An arginine on one of the target's helices is the landmark of this site, with polar and greasy side chains from the starting binder gathered around it. The target is a Tsi6 domain-containing protein from Agarivorans, possibly just one domain of it, and the binder is a 70-residue minibinder. All structures and binding outcomes here come from computation, not measurement.

Target: MNYSKLSASSGLALVEFSKKNISSIEEAIYDSILAQLTFISDEAKQGRNPRTSLPKGKTFTYGVLASRNFASPEELKLKGLLDEVTSHLYPEDYQ

Starting binder: MKEKKYKERYEELFEMFVEHREELLEKLKKQGYLSKKERRFLEEIDIFLANKDEVEKTGDYESAVFFASQ

Predicted complex (target, then binder):
């Protein structure tokens, strides 16, 4: 896992999602994704794999949230930032 | 966000994930496969849904909502 790239990509997504500037996205969705990105960024900065740092019963859901709720061109730009995070979080899943 | 809203938000997320799970399973039934990302979504959803009893037992809806799991 490339922790530097994971930290950089999650940090960039954090900045953009923190703006909360797309009114069609519910605040609960913003807040959940922000919390997940913060966790990923903090773990990556410490050189820890966020996937193994998850508490029991927890999972990353930002991909599902984006898949169900992001459709407009501006929303898909945000989804693209999340896709970049996922490419470094789950490198084995990328073609 | 106010704590009393977190239970309602958790319930909304739970229903959304139930719906998405059903859609993915129907897609699998119709086309016989899911992509790697879609299979991971099912795994993540199943983990989230299975945690409901623990969330209700502890009352920690804020942690559940923000992580969406967290």
């Amino acid at each position: 896992m490339n922790y530097s790239k994971l930290s950089a990509s999650s940090g960039l997504a954090l900045v953009e999602f923190s703006k909360k500037n797309i009114s069609s996205i519910e605040e609960a969705i913003y807040d959940s994704i922000l919390a997940q990105l913060t966790f990923i960024s903090d773990e990556a900065k410490q050189g820890r794999n966020p996937r193994t740092s998850l508490p029991k019963g927890k999972t990353f859901t930002y991909g599902v949230l984006a898949s169900r709720n992001f459709a407009s061109p501006e929303e898909l730009k945000l989804k693209g930032l999340l896709d970049e995070v996922t490419s470094h979080l789950y490198p084995e899943d990328y073609q | 966000m106010k704590e009393k809203k977190y239970k309602e938000r958790y319930e909304e997320l739970f229903e959304m994930f139930v719906e998405h799970r059903e859609e993915l399973l129907e897609k699998l039934k119709k086309q016989g496969y899911l992509s790697k990302k879609e299979r991971r979504f099912l795994e993540e959803i199943d983990i989230f849904l299975a945690n409901k009893d623990e969330v209700e037992k502890t009352g920690d809806y804020e942690s559940a909502v923000f992580f969406a799991s967290q």

That arginine is R68, and it meets M16, E19, H20 and E23 of binder helix 1. Helix 2 runs past target G57 to S67 and reaches Y90 and D93, while helix 3 and the following loop lie near target S32, Q36 and K58. Each mutant is compared with the working design, the best so far, which is initially the starting binder.

## Mutant 1: E44->K

Binder E44, in helix 2, rests against target T59 and F60. Reversing its charge is predicted to be very damaging. No reliable bound arrangement emerges, so new contacts can't be assigned. The glutamate has no salt bridge to lose, which leaves the reason unclear.

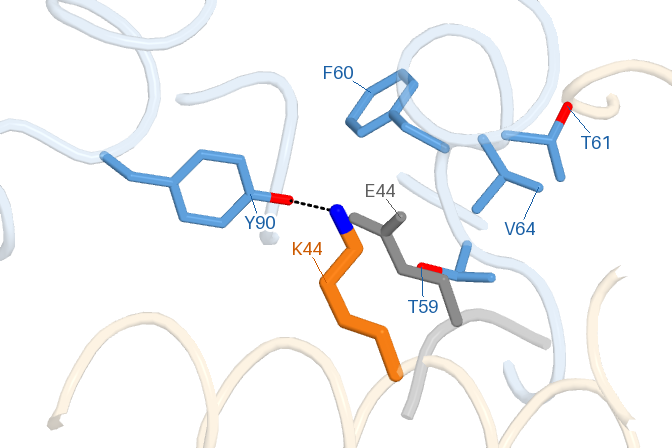
E44->K beside target T59, F60 and T61, with the old side chain gray, the new one orange and target residues blue. Throughout, dashed lines are the polar contacts of just the one model drawn; the description keeps to bonds found in a majority of the models.

## Mutant 2: F67->R

Binder F67, in the loop after helix 3, nestles among target Q36, F39, L54, K58 and F60. With arginine here, predicted affinity falls sharply, and the binder can't be placed with confidence. A positive charge probably sits badly in a largely greasy pocket bordered by a lysine.

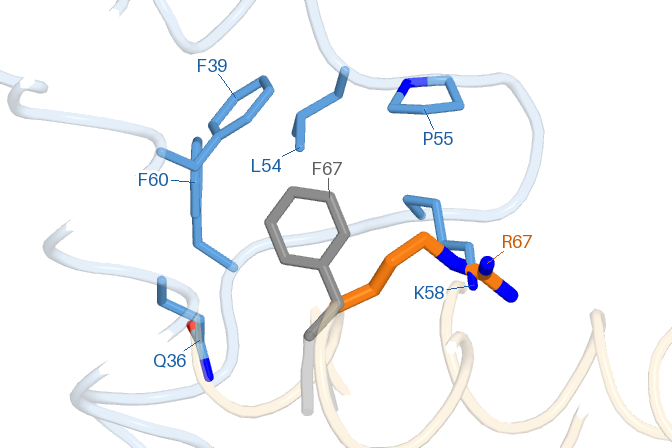
F67->R laid onto the earlier design's pose, near target Q36, F39, L54, K58 and F60.

## Mutant 3: E44->P

Proline replaces the binder glutamate that lies on target T59 and F60. The swap is predicted to be very harmful, and no trustworthy complex forms. Proline lacks the backbone NH a helix needs, so it may distort helix 2 as well as removing the glutamate.

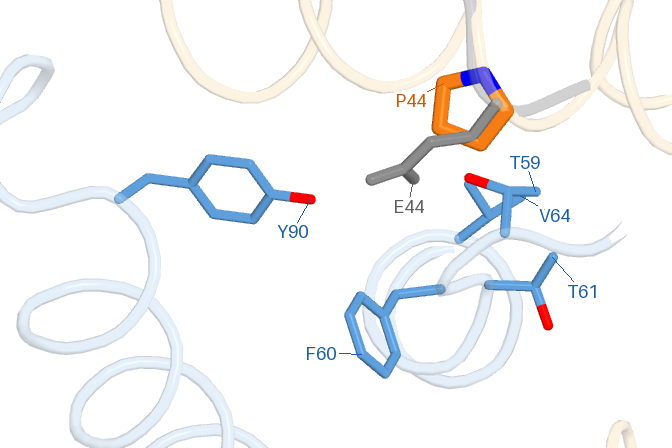
E44->P with target T59, F60, T61 and V64.

## Mutant 4: F67->A

This removes the binder's ring from the pocket around target F39, L54 and F60. It is predicted to be tolerated, with no real gain, so the working design stays. A67 touches only target Q36, while binder F66 picks up target S32. The ring seems dispensable, which suggests arginine's trouble is more than lost packing.

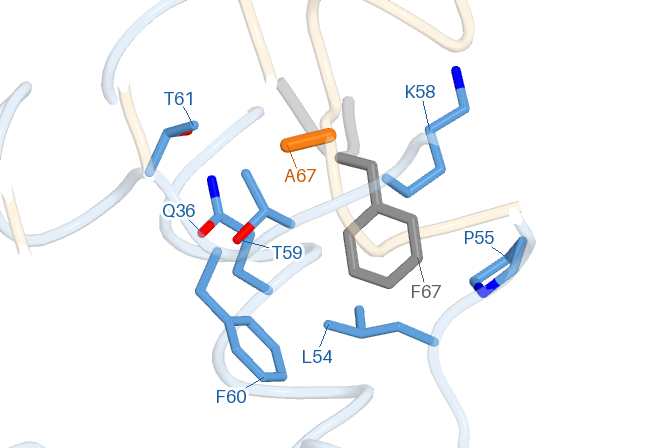
F67->A with target Q36, L54, K58 and F60.

## Mutant 5: F67->M

A flexible, greasy chain replaces the binder ring that lies between target Q36, F39, L54, K58 and F60. Predicted affinity holds about level, and the swap is not kept. M67 retains target Q36 and K58 and trades the other partners for T59 and T61, apparently an even exchange.

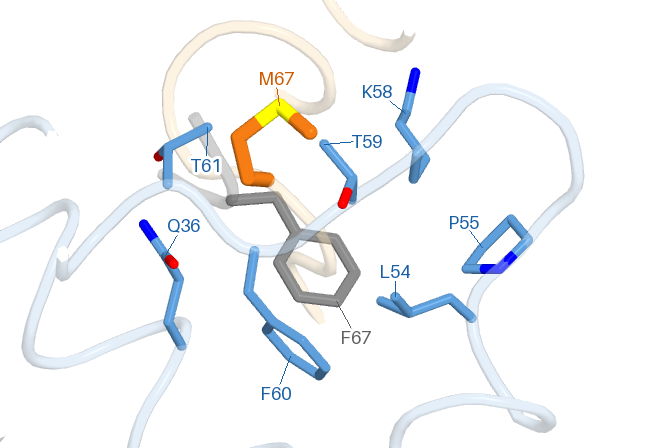
F67->M with target Q36, K58, T59 and T61.

## Mutant 6: F67->Y

The same binder ring, in its pocket by target F39 and F60, gains a hydroxyl. This is predicted to be harmless but no improvement, and F67 stays. Y67 leans on target P55 and K58 instead. Three quite different uncharged residues now match phenylalanine, so exact shape seems to matter little.

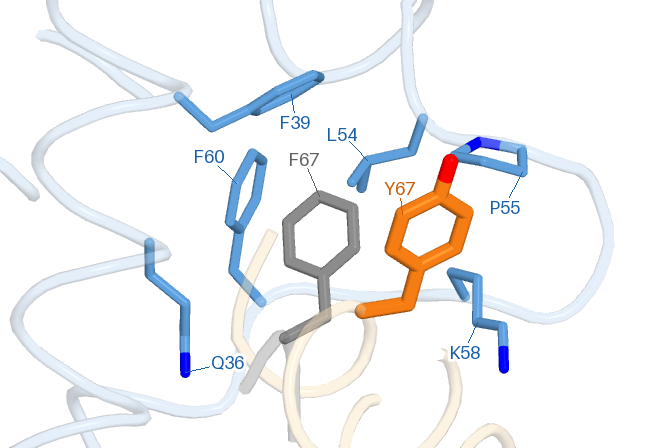
F67->Y with target L54, P55, K58 and F60.

## Mutant 7: R40->K

Binder R40, in helix 2, lies against target Y90 and forms a salt bridge with D93, though it is also near the like-charged R51. Lysine is predicted to diminish binding, and the binder's placement becomes uncertain. Charge alone seems insufficient. Arginine's longer reach and flat guanidinium may let it serve the ring and the carboxylate at once.

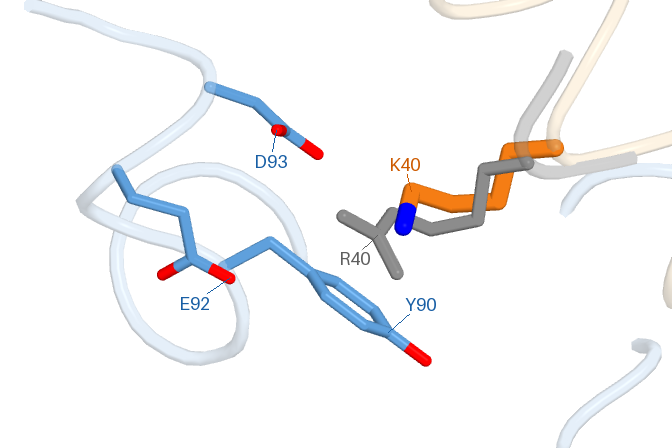
R40->K with target Y90, E92 and D93.

## Mutant 8: R40->F

An aromatic ring takes over from the binder arginine that contacts target Y90 and D93. Predicted affinity falls, and there is no dependable complex to inspect. Phenylalanine could pack against a tyrosine but cannot pair with an aspartate, which fits the idea that both jobs are needed.

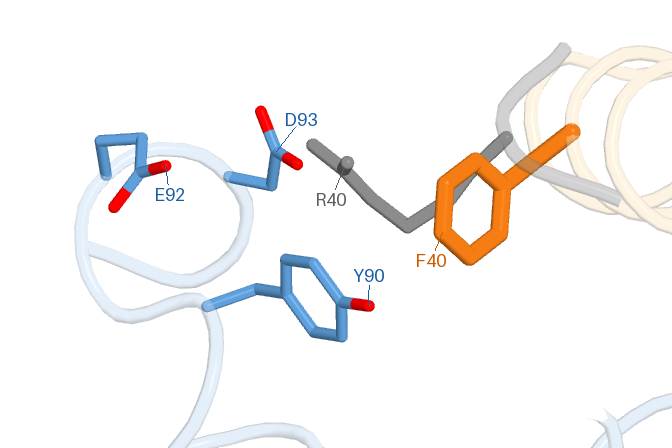
R40->F with target Y90, E92 and D93.

## Mutant 9: E44->Y

Tyrosine stands in for the binder glutamate next to target T59 and F60. The change is predicted to be severely damaging, leaving no convincing bound structure. Positive, rigid and aromatic replacements have all fared badly, so glutamate's size or charge probably matters, though its contacts don't show why.

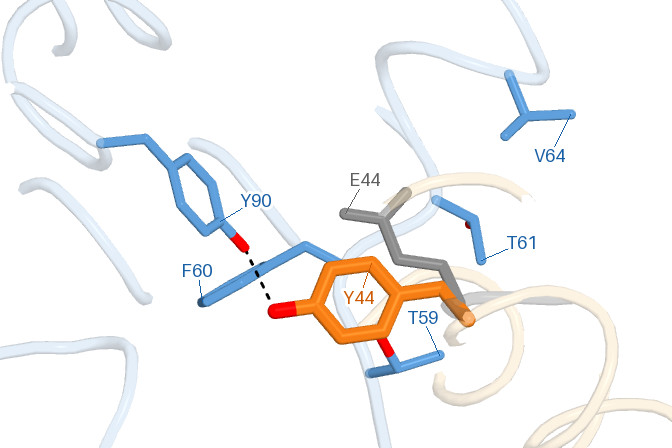
E44->Y with target T59, F60, V64 and Y90.

## Mutant 10: F41->Y

Binder F41, in helix 2, covers target G63, V64 and S67. Adding a hydroxyl leaves predicted affinity essentially unchanged, so it is not adopted. Y41 keeps those contacts and hydrogen-bonds to the G63 backbone. Binder R9 also reaches target E27, and binder R40 is no longer close to target R51. The new bond may only repay the cost of taking the hydroxyl out of water.

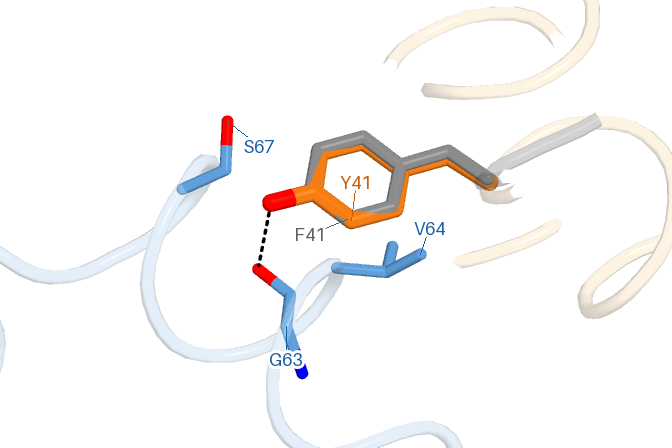
F41->Y with target G63, V64 and S67.

## Mutant 11: I47->H

Binder I47, further along helix 2, packs against target T59. Histidine is predicted to be harmful. It still touches T59, so no lost partner explains the drop. Possibly a flat, polar ring suits the threonine's methyl group less well than a branched hydrocarbon does.

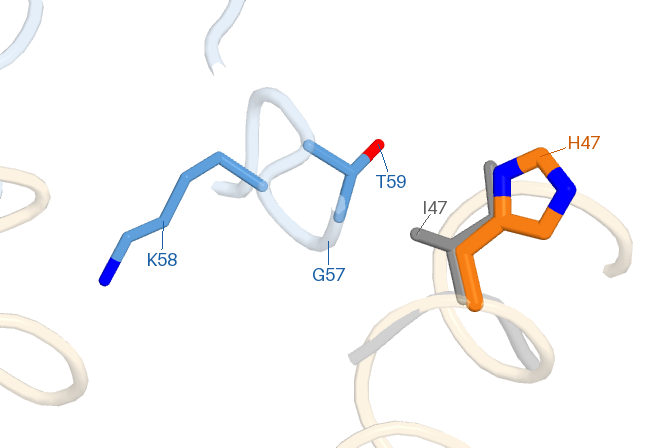
I47->H with target G57, K58 and T59.

## Mutant 12: K37->S

Binder K37, early in helix 2, has no lasting contact with the target. Serine is predicted to be tolerated without benefit, and lysine stays. S37 finds no partner either, consistent with the neutral result. The shifts at binder R9 and R40 seen in mutant 10 recur, so they are probably not specific to either swap.

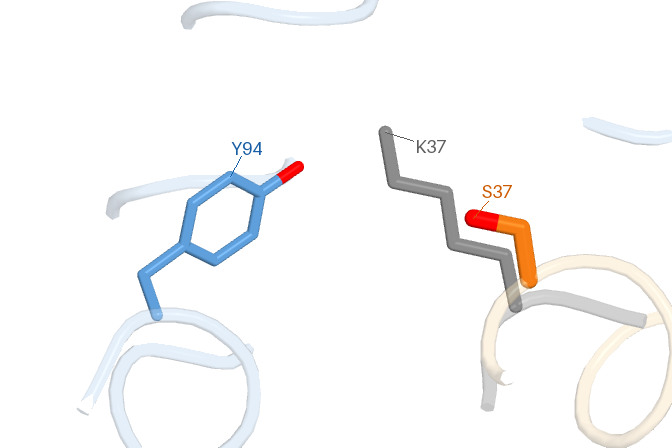
K37->S near target Y94.

## Mutant 13: A64->V

Binder A64, in helix 3, only grazes target K58. Valine is predicted to be advantageous, and this mutant becomes the working design. The new side chain still just brushes K58, and binder E44 loses its contact with target T59. The contacts don't account for the gain, though the extra bulk might steady the binder's own packing.

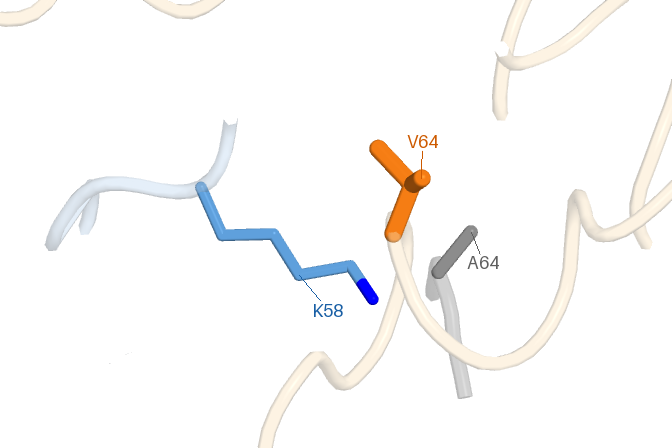
A64->V beside target K58.

## Mutant 14: K36->P

Binder K36, at the start of helix 2, rests on target D93. With proline, predicted affinity rises, and the swap joins A64->V in the working design. P36 also rests on D93, while binder F67 gives up a contact with target T59. Proline often suits a helix's first turn, where no backbone NH is needed, so it may stiffen this end. Compare mutant 3, where it lands mid-helix.

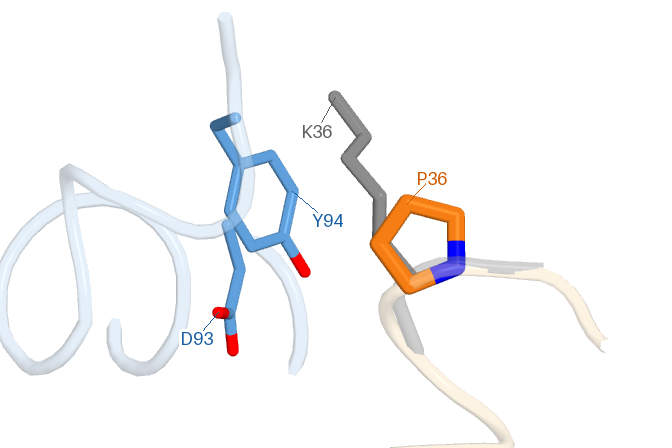
K36->P with target D93 and Y94.

## Mutant 15: F66->Y

Binder F66, in helix 3, lies against target D31. Tyrosine is predicted to boost binding and is carried forward. Y66 keeps D31 and also reaches target A28. A slightly longer ring with a polar tip plausibly suits this partly charged surface, although no new hydrogen bond appears.

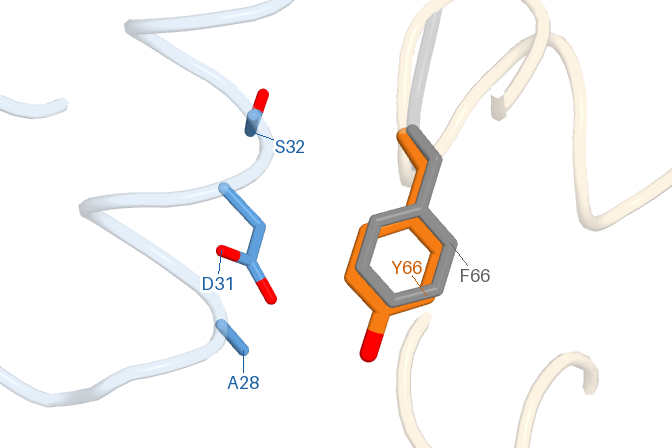
F66->Y with target A28, D31 and S32.

## Mutant 16: F41->D

A short acid replaces the binder ring over target G63, V64 and S67. The swap is predicted to be helpful and enters the working design. D41 keeps V64 and hydrogen-bonds to S67. Binder P36 moves from target D93 to Y94, binder K37 now meets target D83, and binder R40 loses both its proximity to target R51 and a salt bridge with E92. Tyrosine also makes a hydrogen bond here without any gain, so the benefit may come from the smaller side chain letting helix 2 settle differently.

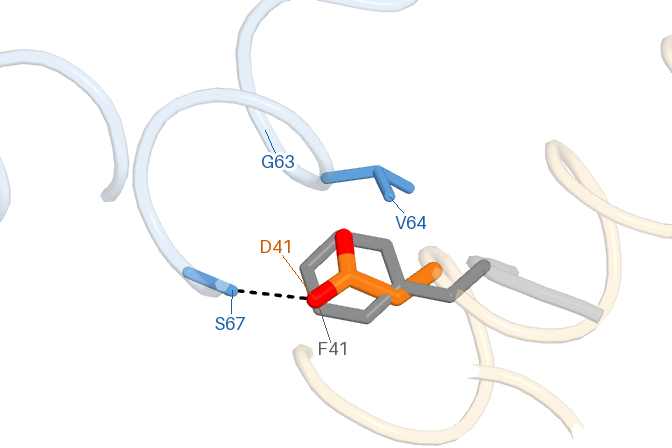
F41->D with target G63, V64 and S67.

## The resulting design

The best design carries K36->P, F41->D, A64->V and F66->Y. It is predicted to bind far better than the start, with a confidently modelled interface.

Final binder: MKEKKYKERYEELFEMFVEHREELLEKLKKQGYLSPKERRDLEEIDIFLANKDEVEKTGDYESVVYFASQ

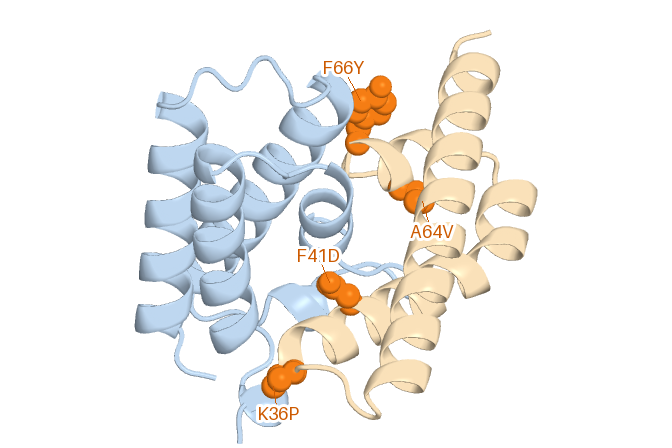
The whole final complex, with the target pale blue, the binder pale orange and side chains that differ from the start as orange spheres.

## What this target wants

The modelled interface pairs binder E19 and E23 with target R68, and gathers binder F17, H20 and I45 around target V64. Apart from their appearance in the model, these positions are untested.

On helix 2, the predictions favor proline at 36, arginine at 40 for target Y90 and D93, a small acid at 41 for target S67, and isoleucine over histidine at 47 for target T59. They strongly favor keeping E44, even though it has no steady target contact in the final model. K37 ends up salt-bridged to target D83, but its value there is untested.

At the far end, they favor valine at 64 and tyrosine at 66, the latter against target A28, while 67 accepts a range of uncharged side chains. The swaps they disfavor most are arginine at 67 and lysine, proline or tyrosine at 44, followed by lysine or phenylalanine at 40 and histidine at 47.